# Substitutions at a nanobody interface with a Lactobacillaceae glyoxalase

The starting design was a nanobody (VHH) set against several strands, a loop and a helix of a glyoxalase from Lactobacillaceae.

Target sequence: MFAKNTSVMLYVDDLAAECAFWRAIGFQIIIDECDGPVPYFAMKTAPEATLTLIVYDRDFIKKASPEVVDNQPSMLFEVADLQATYQLIKKVSDLVSPINNEPFPNFAFQSPAGNFYAVKEADK

Starting nanobody: QVQLVQSGGGLVQAGGSLRLSCAASVRDVRIFSMGWYRQAPGKQRELVADIMHDGLIYYADSGKGRFTISRDNAKNTVYLQMNRLKPEDTAVYYCHAVYTDDGYGRAWGQGTQVTVSS

The two are predicted to dock like this:
């Protein structure tokens, strides 16, 4: 029987750049240990979210557990206002796809680590 | 607020073993990580071992292969089993936790002296 909380781990080369990026696009940083001996930060899309994204320093994890360091999840984020979010992300991301309307309005953006993530508008 | 209470430690001859314990008193908080640090006289505090949020374990090179960290989640207690101790392991050992409550915080234990005689 699964509990309601879930965590996803991301592994990145530049924690400071990642933390600034995710904060700038509206993520809530709930733990900031980027300068600590075990470097990471944790974030949520909203205060009530039951999914926590934990962003670790890749070089540190490579020492602790090299078998996971190349894992990269595919993720889809839902947002209240797709156009507003698109404009916000374009200001800070190095690469944002055009909005594609098929099969529904969506776009993808690149994080500082070079990973791509998809975005769609939340259903009401 | 989290309080960490340590036990264990003491004087042991080189080659011996010790087990350190650290219990967290928690209410309405979520522990993200727990680990052990040490500080020898005149040196900076250094990481020894950590159990990360996802269960991955880090060991510093100084204790890798000799030290084992474990956690009893039901008791919110972390342990450090130290085997084949060397005089250079002599230090004050501190447990550490990262946790969330209304914000987030760090907690340190009171420190436990470990002395390894030759």
């Amino acid at each position: 029987m699964f509990a309601k909380n879930t965590s996803v781990m991301l592994y990145v080369d530049d924690l400071a750049a990642e933390c600034a990026f995710w904060r700038a696009i509206g993520f809530q940083i709930i733990i900031d240990e980027c300068d600590g001996p075990v470097p990471y930060f944790a974030m949520k899309t909203a205060p009530e979210a039951t999914l926590t994204l934990i962003v670790y320093d890749r070089d540190f994890i490579k020492k602790a557990s090299p078998e996971v360091v190349d894992n990269q999840p595919s993720m889809l984020f839902e947002v209240a206002d797709l156009q507003a979010t698109y404009q916000l992300i374009k200001k800070v991301s190095d690469l944002v796809s055009p909005i594609n309307n098929e099969p529904f309005p969506n776009f993808a953006f690149q994080s500082p680590a070079g990973n791509f993530y998809a975005v769609k508008e939340a259903d009401k | 607020q989290v309080q960490l209470v340590q036990s264990g430690g003491g004087l042991v001859q080189a080659g011996g073993s010790l087990r350190l314990s650290c219990a967290a008193s928690v209410r309405d908080v979520r522990i993200f990580s727990m680990g052990w640090y040490r500080q020898a006289p005149g040196k900076q505090r250094e990481l020894v071992a950590d159990i990360m949020h996802d269960g991955l374990i880090y060991y510093a090179d100084s204790g890798k292969g000799r030290f084992t960290i474990s956690r009893d989640n039901a008791k919110n207690t972390v342990y450090l089993q130290m085997n084949r101790l060397k005089p250079e392991d002599t230090a004050v050992y501190y447990c550490h936790a990262v946790y969330t409550d209304d914000g987030y915080g760090r907690a340190w234990g009171q420190g436990t002296q470990v002395t390894v005689s030759s």

Residues are numbered sequentially along each chain, not by an antibody scheme. All structures and binding outcomes here were computed, not measured.

In CDR1, F32 rested on target I31 and I54. CDR2 reached from target S7 and M9 to the helix carrying F60, I61 and A64, while CDR3 lay along target I30 to E33. Framework residues Y37 and L47 met the target loop at P37. Each trial began from the best design so far, called the template.

## Trial 1: M52Q/L56I/Y104Q

In CDR2, M52 touched target Y56, F60 and I61, and L56 touched target I61 and S65. In CDR3, Y104 covered target I30 to E33, hydrogen bonding to E33 and the D32 backbone.

The variant ranked better and became the template. Q52 lay against target V38 and Y40 and hydrogen bonded to target Y56, as binder D54 now did too. I56 took over the patch M52 had covered, and Q104 kept both of the tyrosine's hydrogen bonds. A better fit around target Y56 may have helped, though no substitution was tested alone.

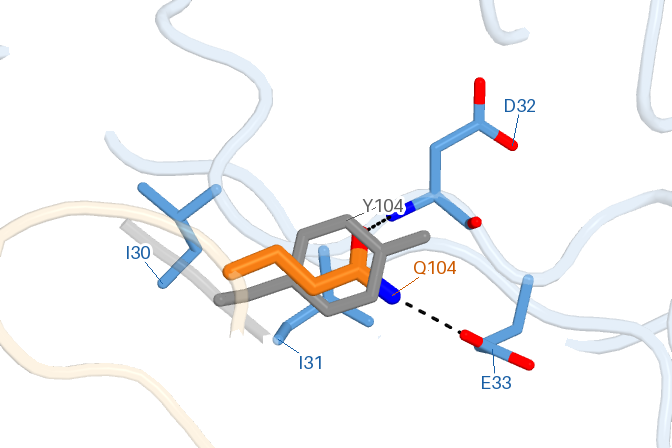
Y104Q beside target I30, I31, D32 and E33, with the old side chain gray, the new one orange and target residues blue. These views use one predicted model apiece and draw its polar contacts as dashes; only those that persist from model to model count as bonds in the text.

## Trial 2: Q52F/V98I

Binder Q52 contacted target V38, Y40 and Y56, while V98 in CDR3 sat on target I31 and E33.

Computed binding was about the same, so the template stayed. Both new side chains kept the same neighbors, although F52 could not hydrogen bond to target Y56. That bond may be dispensable when enough nonpolar packing replaces it.

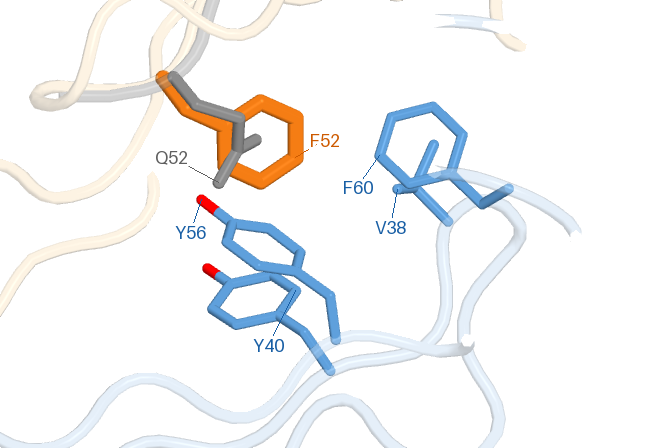
Q52F among target V38, Y40, Y56 and F60.

## Trial 3: D54T/R106G

D54 in CDR2 touched target M9 and hydrogen bonded to target Y56. R106 in CDR3 formed a salt bridge with target E33.

This pair was predicted to bind more weakly and was dropped. T54 preserved the M9 contact and the hydrogen bond, but G106 had no side chain for the salt bridge, and binder Q104 lost its bond to the target D32 backbone. Looser CDR3 anchoring seemed the likelier cause.

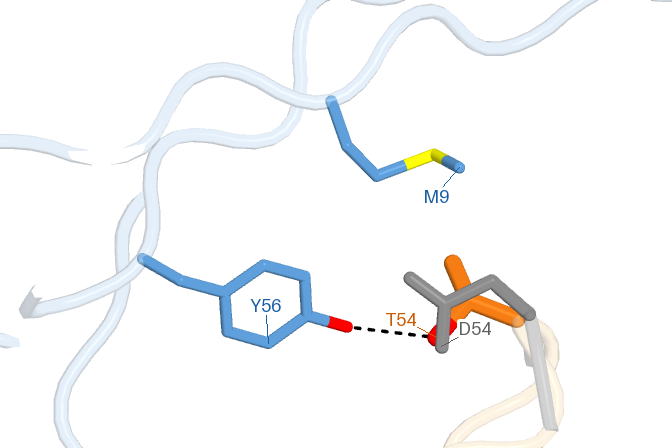
D54T next to target M9 and Y56.

## Trial 4: Q52M/H53S/Q104Y

Two substitutions restored starting residues, replacing Q52, which bonded to target Y56, and Q104, which bonded to target D32 and E33. The third replaced H53 in CDR2, which only grazed target S7 and I54.

The combination underperformed in silico and was set aside. M52 lacked the hydrogen bond and the contact with target V38, S53 made no lasting contact, and Y104 kept both bonds. The losses pointed toward CDR2, without separating position 52 from 53.

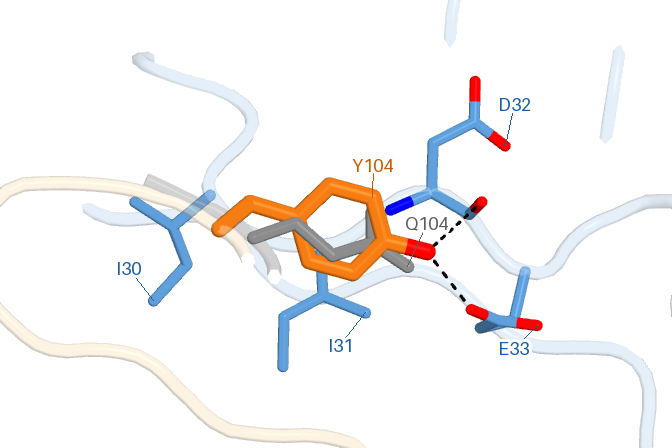
Q104Y alongside target I30, I31, D32 and E33.

## Trial 5: S33M/D54T/R106Y

S33 in CDR1 lightly brushed target Y40, D54 sat against target M9 and Y56, and R106 paired with target E33.

Predicted binding was far weaker, and the template was kept. The variant could not be placed reliably, leaving its contacts unknown. Tyrosine cannot supply arginine's charge and methionine might crowd target Y40, but both explanations were conjecture.

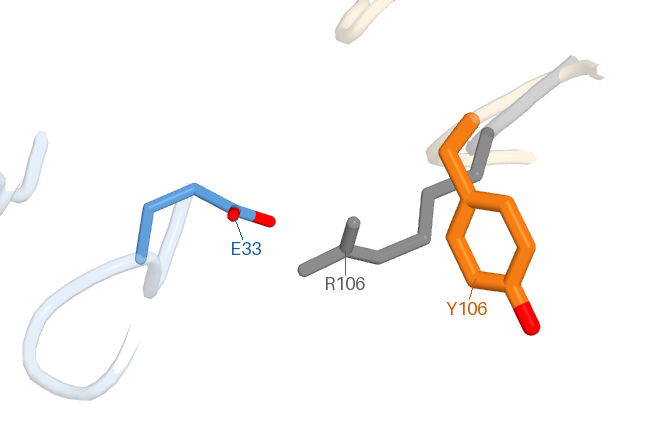
R106Y near target E33, with the variant laid onto the template's pose.

## Trial 6: D50S/V98K

D50 in CDR2 leaned on target V38, and V98 contacted target I31 and E33.

Computed binding went down sharply, and neither substitution was retained. K98 gained a salt bridge to target E33 but left I31, while binder Q104 lost its own bond to E33. S50 hardly reached target V38. The lysine may have displaced an existing partner while giving up nonpolar packing, a reminder that a new salt bridge need not be a net gain.

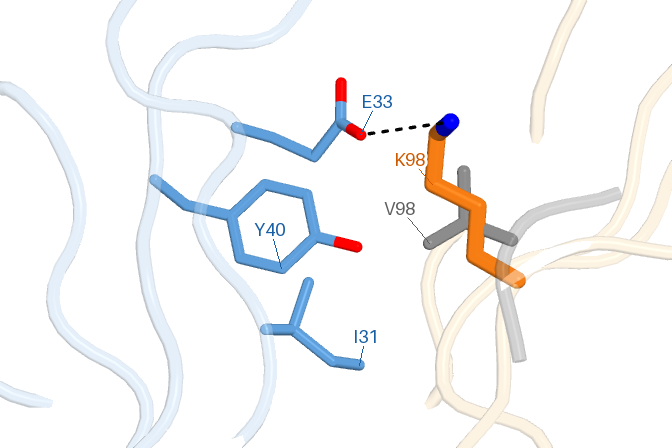
V98K with target I31, E33 and Y40.

## Trial 7: D50T/Y58D

Both CDR2 residues touched target V38, and Y58 also lay against F60 on the target helix.

The variant ranked far worse and was discarded. No dependable binding geometry emerged. Replacing an aromatic ring with a short, charged side chain plausibly suited this hydrophobic patch poorly, although D50T may have contributed.

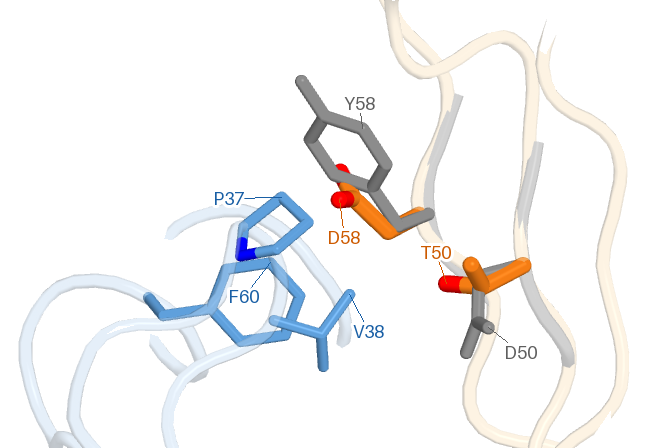
Y58D and D50T near target P37, V38 and F60, with the variant overlaid on the template's pose.

## Trial 8: R30M/I56F

R30 in CDR1 hydrogen bonded to target T52, and binder I56 nestled against target Y56, F60 and I61.

Predicted binding was essentially unchanged, and the template stood. M30 lost the bond and only skimmed target S7. F56 left target Y56 and spread along F60, I61, A64 and S65. Either both changes were tolerated, or a gain from one offset a loss from the other.

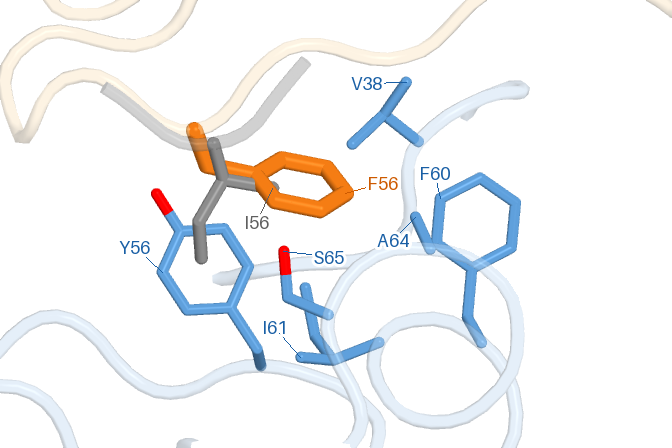
I56F with target V38, Y56, F60, I61, A64 and S65.

## Trial 9: F32I/S33D

In CDR1, F32 spanned target I31, A42, T52 and I54, while neighboring S33 was just within reach of target Y40.

The pair underperformed by a wide margin in silico and was not kept. I32 touched only target I31 and Y40, and D33 gained a hydrogen bond to Y40. Isoleucine probably could not cover the strands as the broad phenyl ring had, and the new bond did not appear to compensate.

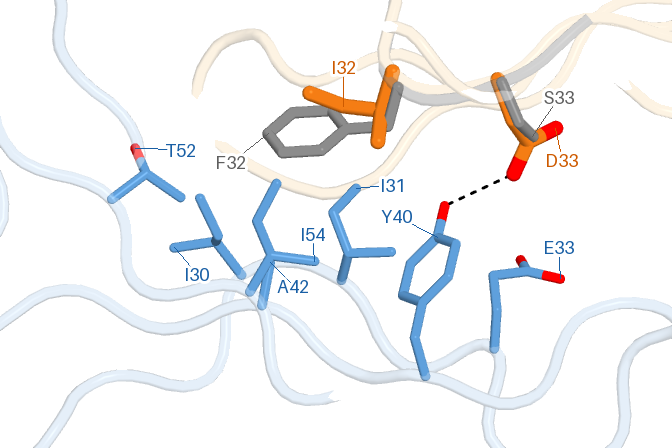
F32I and S33D facing target residues including I31, Y40, A42, T52 and I54.

## Trial 10: F32G/D54Y/Y58F

Binder F32 covered the patch around target I31 and I54, D54 bonded to target Y56, and Y58 met target V38 and F60.

This variant was predicted to bind much more weakly, so the template remained. The modelled complex was too uncertain to read contacts from. Glycine would leave the F32 patch uncovered, a plausible cost, but the other two substitutions could not be cleared.

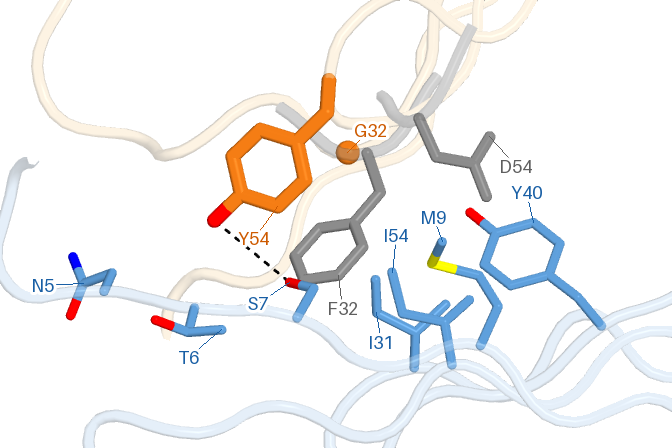
F32G and D54Y with target residues including S7, M9, I31, Y40 and I54.

## Trial 11: F32L/D54L/I57L

These substitutions replaced F32 on the target strands, D54 beside target M9 and Y56, and I57, a CDR2 residue in marginal contact with target A64.

Computed binding fell steeply, and the variant was rejected. It had no trustworthy placement, so contacts could not explain the result. Alongside the isoleucine and glycine variants, it suggested that position 32 depended on shape as well as hydrophobicity.

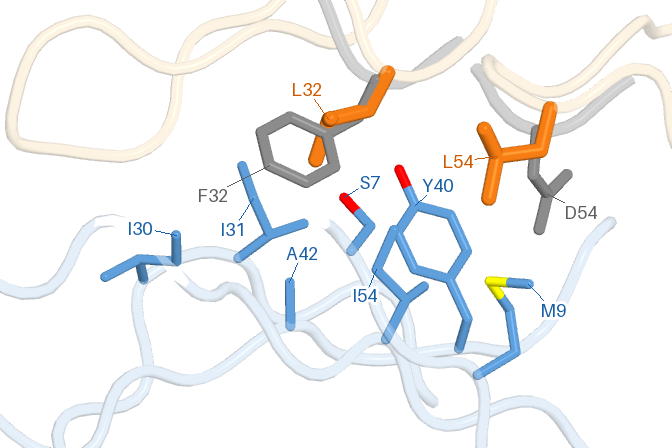
F32L and D54L amid target residues including M9, I31, Y40, A42 and I54.

## Trial 12: D54P/I57L

Binder D54 contacted target M9 and hydrogen bonded to target Y56, while I57 sat at the edge of the interface by target A64.

The variant outperformed the template in silico and replaced it. P54 kept contact with target M9 and Y56 without the hydrogen bond, and L57 only brushed target F60 and A64. Binder F32 gained target Y40, while D50 eased off target V38. Proline may have stiffened the CDR2 turn or suited the methionine better than a charge did, although its effect was not separated from I57L.

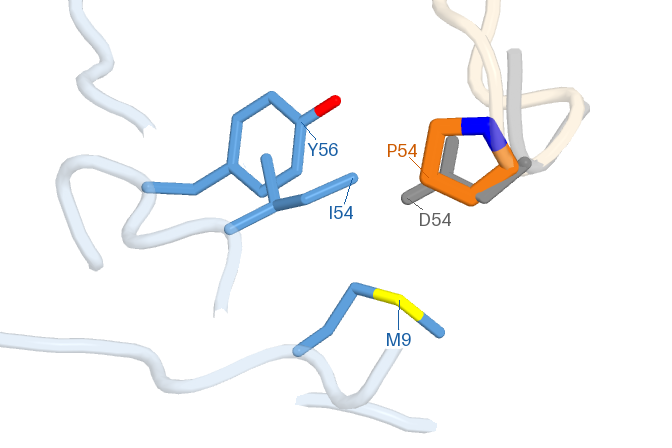
D54P beside target M9, I54 and Y56.

## Trial 13: Y58D/V98L

In the new template, Y58 still rested on target V38 and F60, and V98 on target I31 and E33.

Predicted binding was much weaker, and the pair was dropped. No reliable complex was obtained. Both variants carrying Y58D had now fared alike, consistent with a penalty for putting charge on that nonpolar patch, though each included a second substitution.

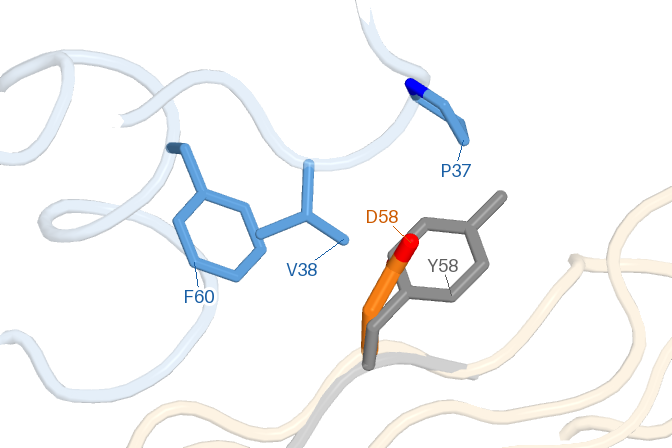
Y58D near target P37, V38 and F60, with the variant superimposed on the template's pose.

## Trial 14: F32Y/D50E/I56T

Binder F32 now touched target I31, Y40, A42, T52 and I54. D50 grazed target V38, and I56 sat against target Y56, F60 and I61.

The trio ranked far worse and was not carried forward. Its position on the target was unresolved. All three substitutions could have pushed polar groups against largely nonpolar surfaces, where shedding water is costly without a bonding partner.

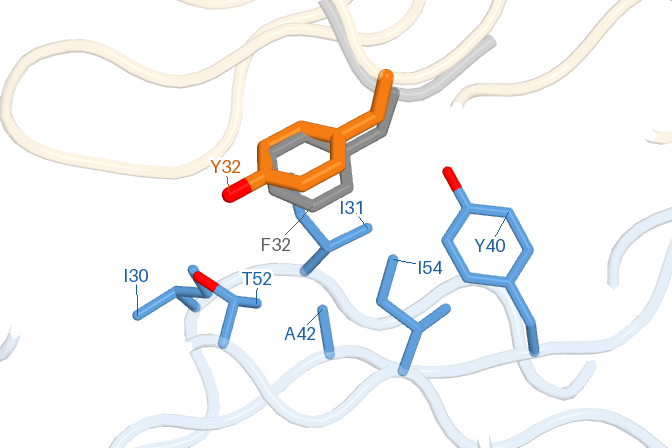
F32Y among target I30, I31, Y40, A42, T52 and I54.

## Trial 15: S33D/D102G

Binder S33 made only glancing contact with target Y40, and D102 in CDR3 had no consistent partner on the target.

Computed binding went up, and both substitutions were kept. D33 lay against target Y40 and hydrogen bonded to it, binder D50 regained target V38, and G102 still had no steady contact. The bond was a plausible source of the gain, though glycine might have helped through loop shape or charge. The same bond had formed in trial 9, which strengthened the case against F32I there.

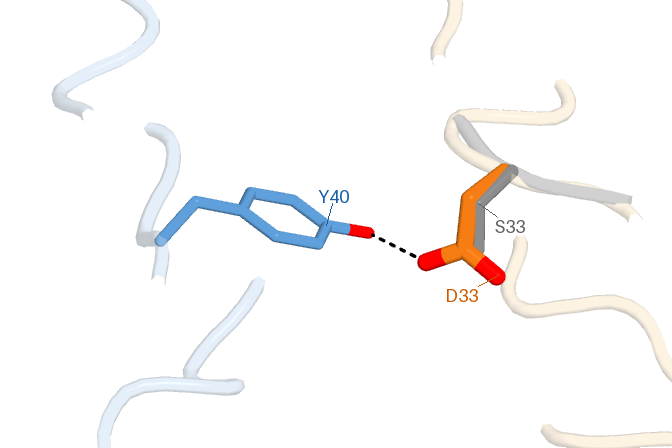
S33D next to target Y40.

## The final design

The best design carried S33D/M52Q/D54P/L56I/I57L/D102G/Y104Q, accumulated in trials 1, 12 and 15. It was predicted to bind far more tightly than the starting nanobody, and its interface was modelled with confidence.

Final sequence: QVQLVQSGGGLVQAGGSLRLSCAASVRDVRIFDMGWYRQAPGKQRELVADIQHPGILYYADSGKGRFTISRDNAKNTVYLQMNRLKPEDTAVYYCHAVYTDGGQGRAWGQGTQVTVSS

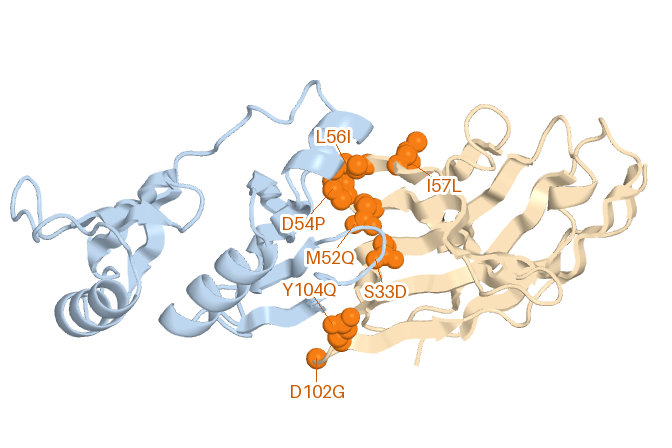
The whole final complex, with the target pale blue, the binder pale orange and side chains that differ from the start shown as orange spheres.

## What this target wants from a binder

The predictions favored a nonpolar center. Binder F32 covered target I30, I31, Y40, A42, T52 and I54. A hydrophobic residue at binder position 56 and the ring of Y58 met the helix around target F60, and the compact V98 sat on target I31. Proline at binder position 54 fitted against target M9 and Y56 without needing a hydrogen bond.

Around that center, they favored matched polar partners: binder D33 for target Y40, Q52 for target Y56, Q104 for target E33 and the D32 backbone, and a positive R106 for target E33. Phenylalanine appeared tolerable at binder positions 52 and 56.

The predictions argued against replacing binder F32, introducing aspartate at 58 or lysine at 98, and removing R106. Every variant that changed binder D50 also ranked far worse. Because all of these substitutions came in combinations, the warnings that recurred, especially at position 32, deserve the most weight.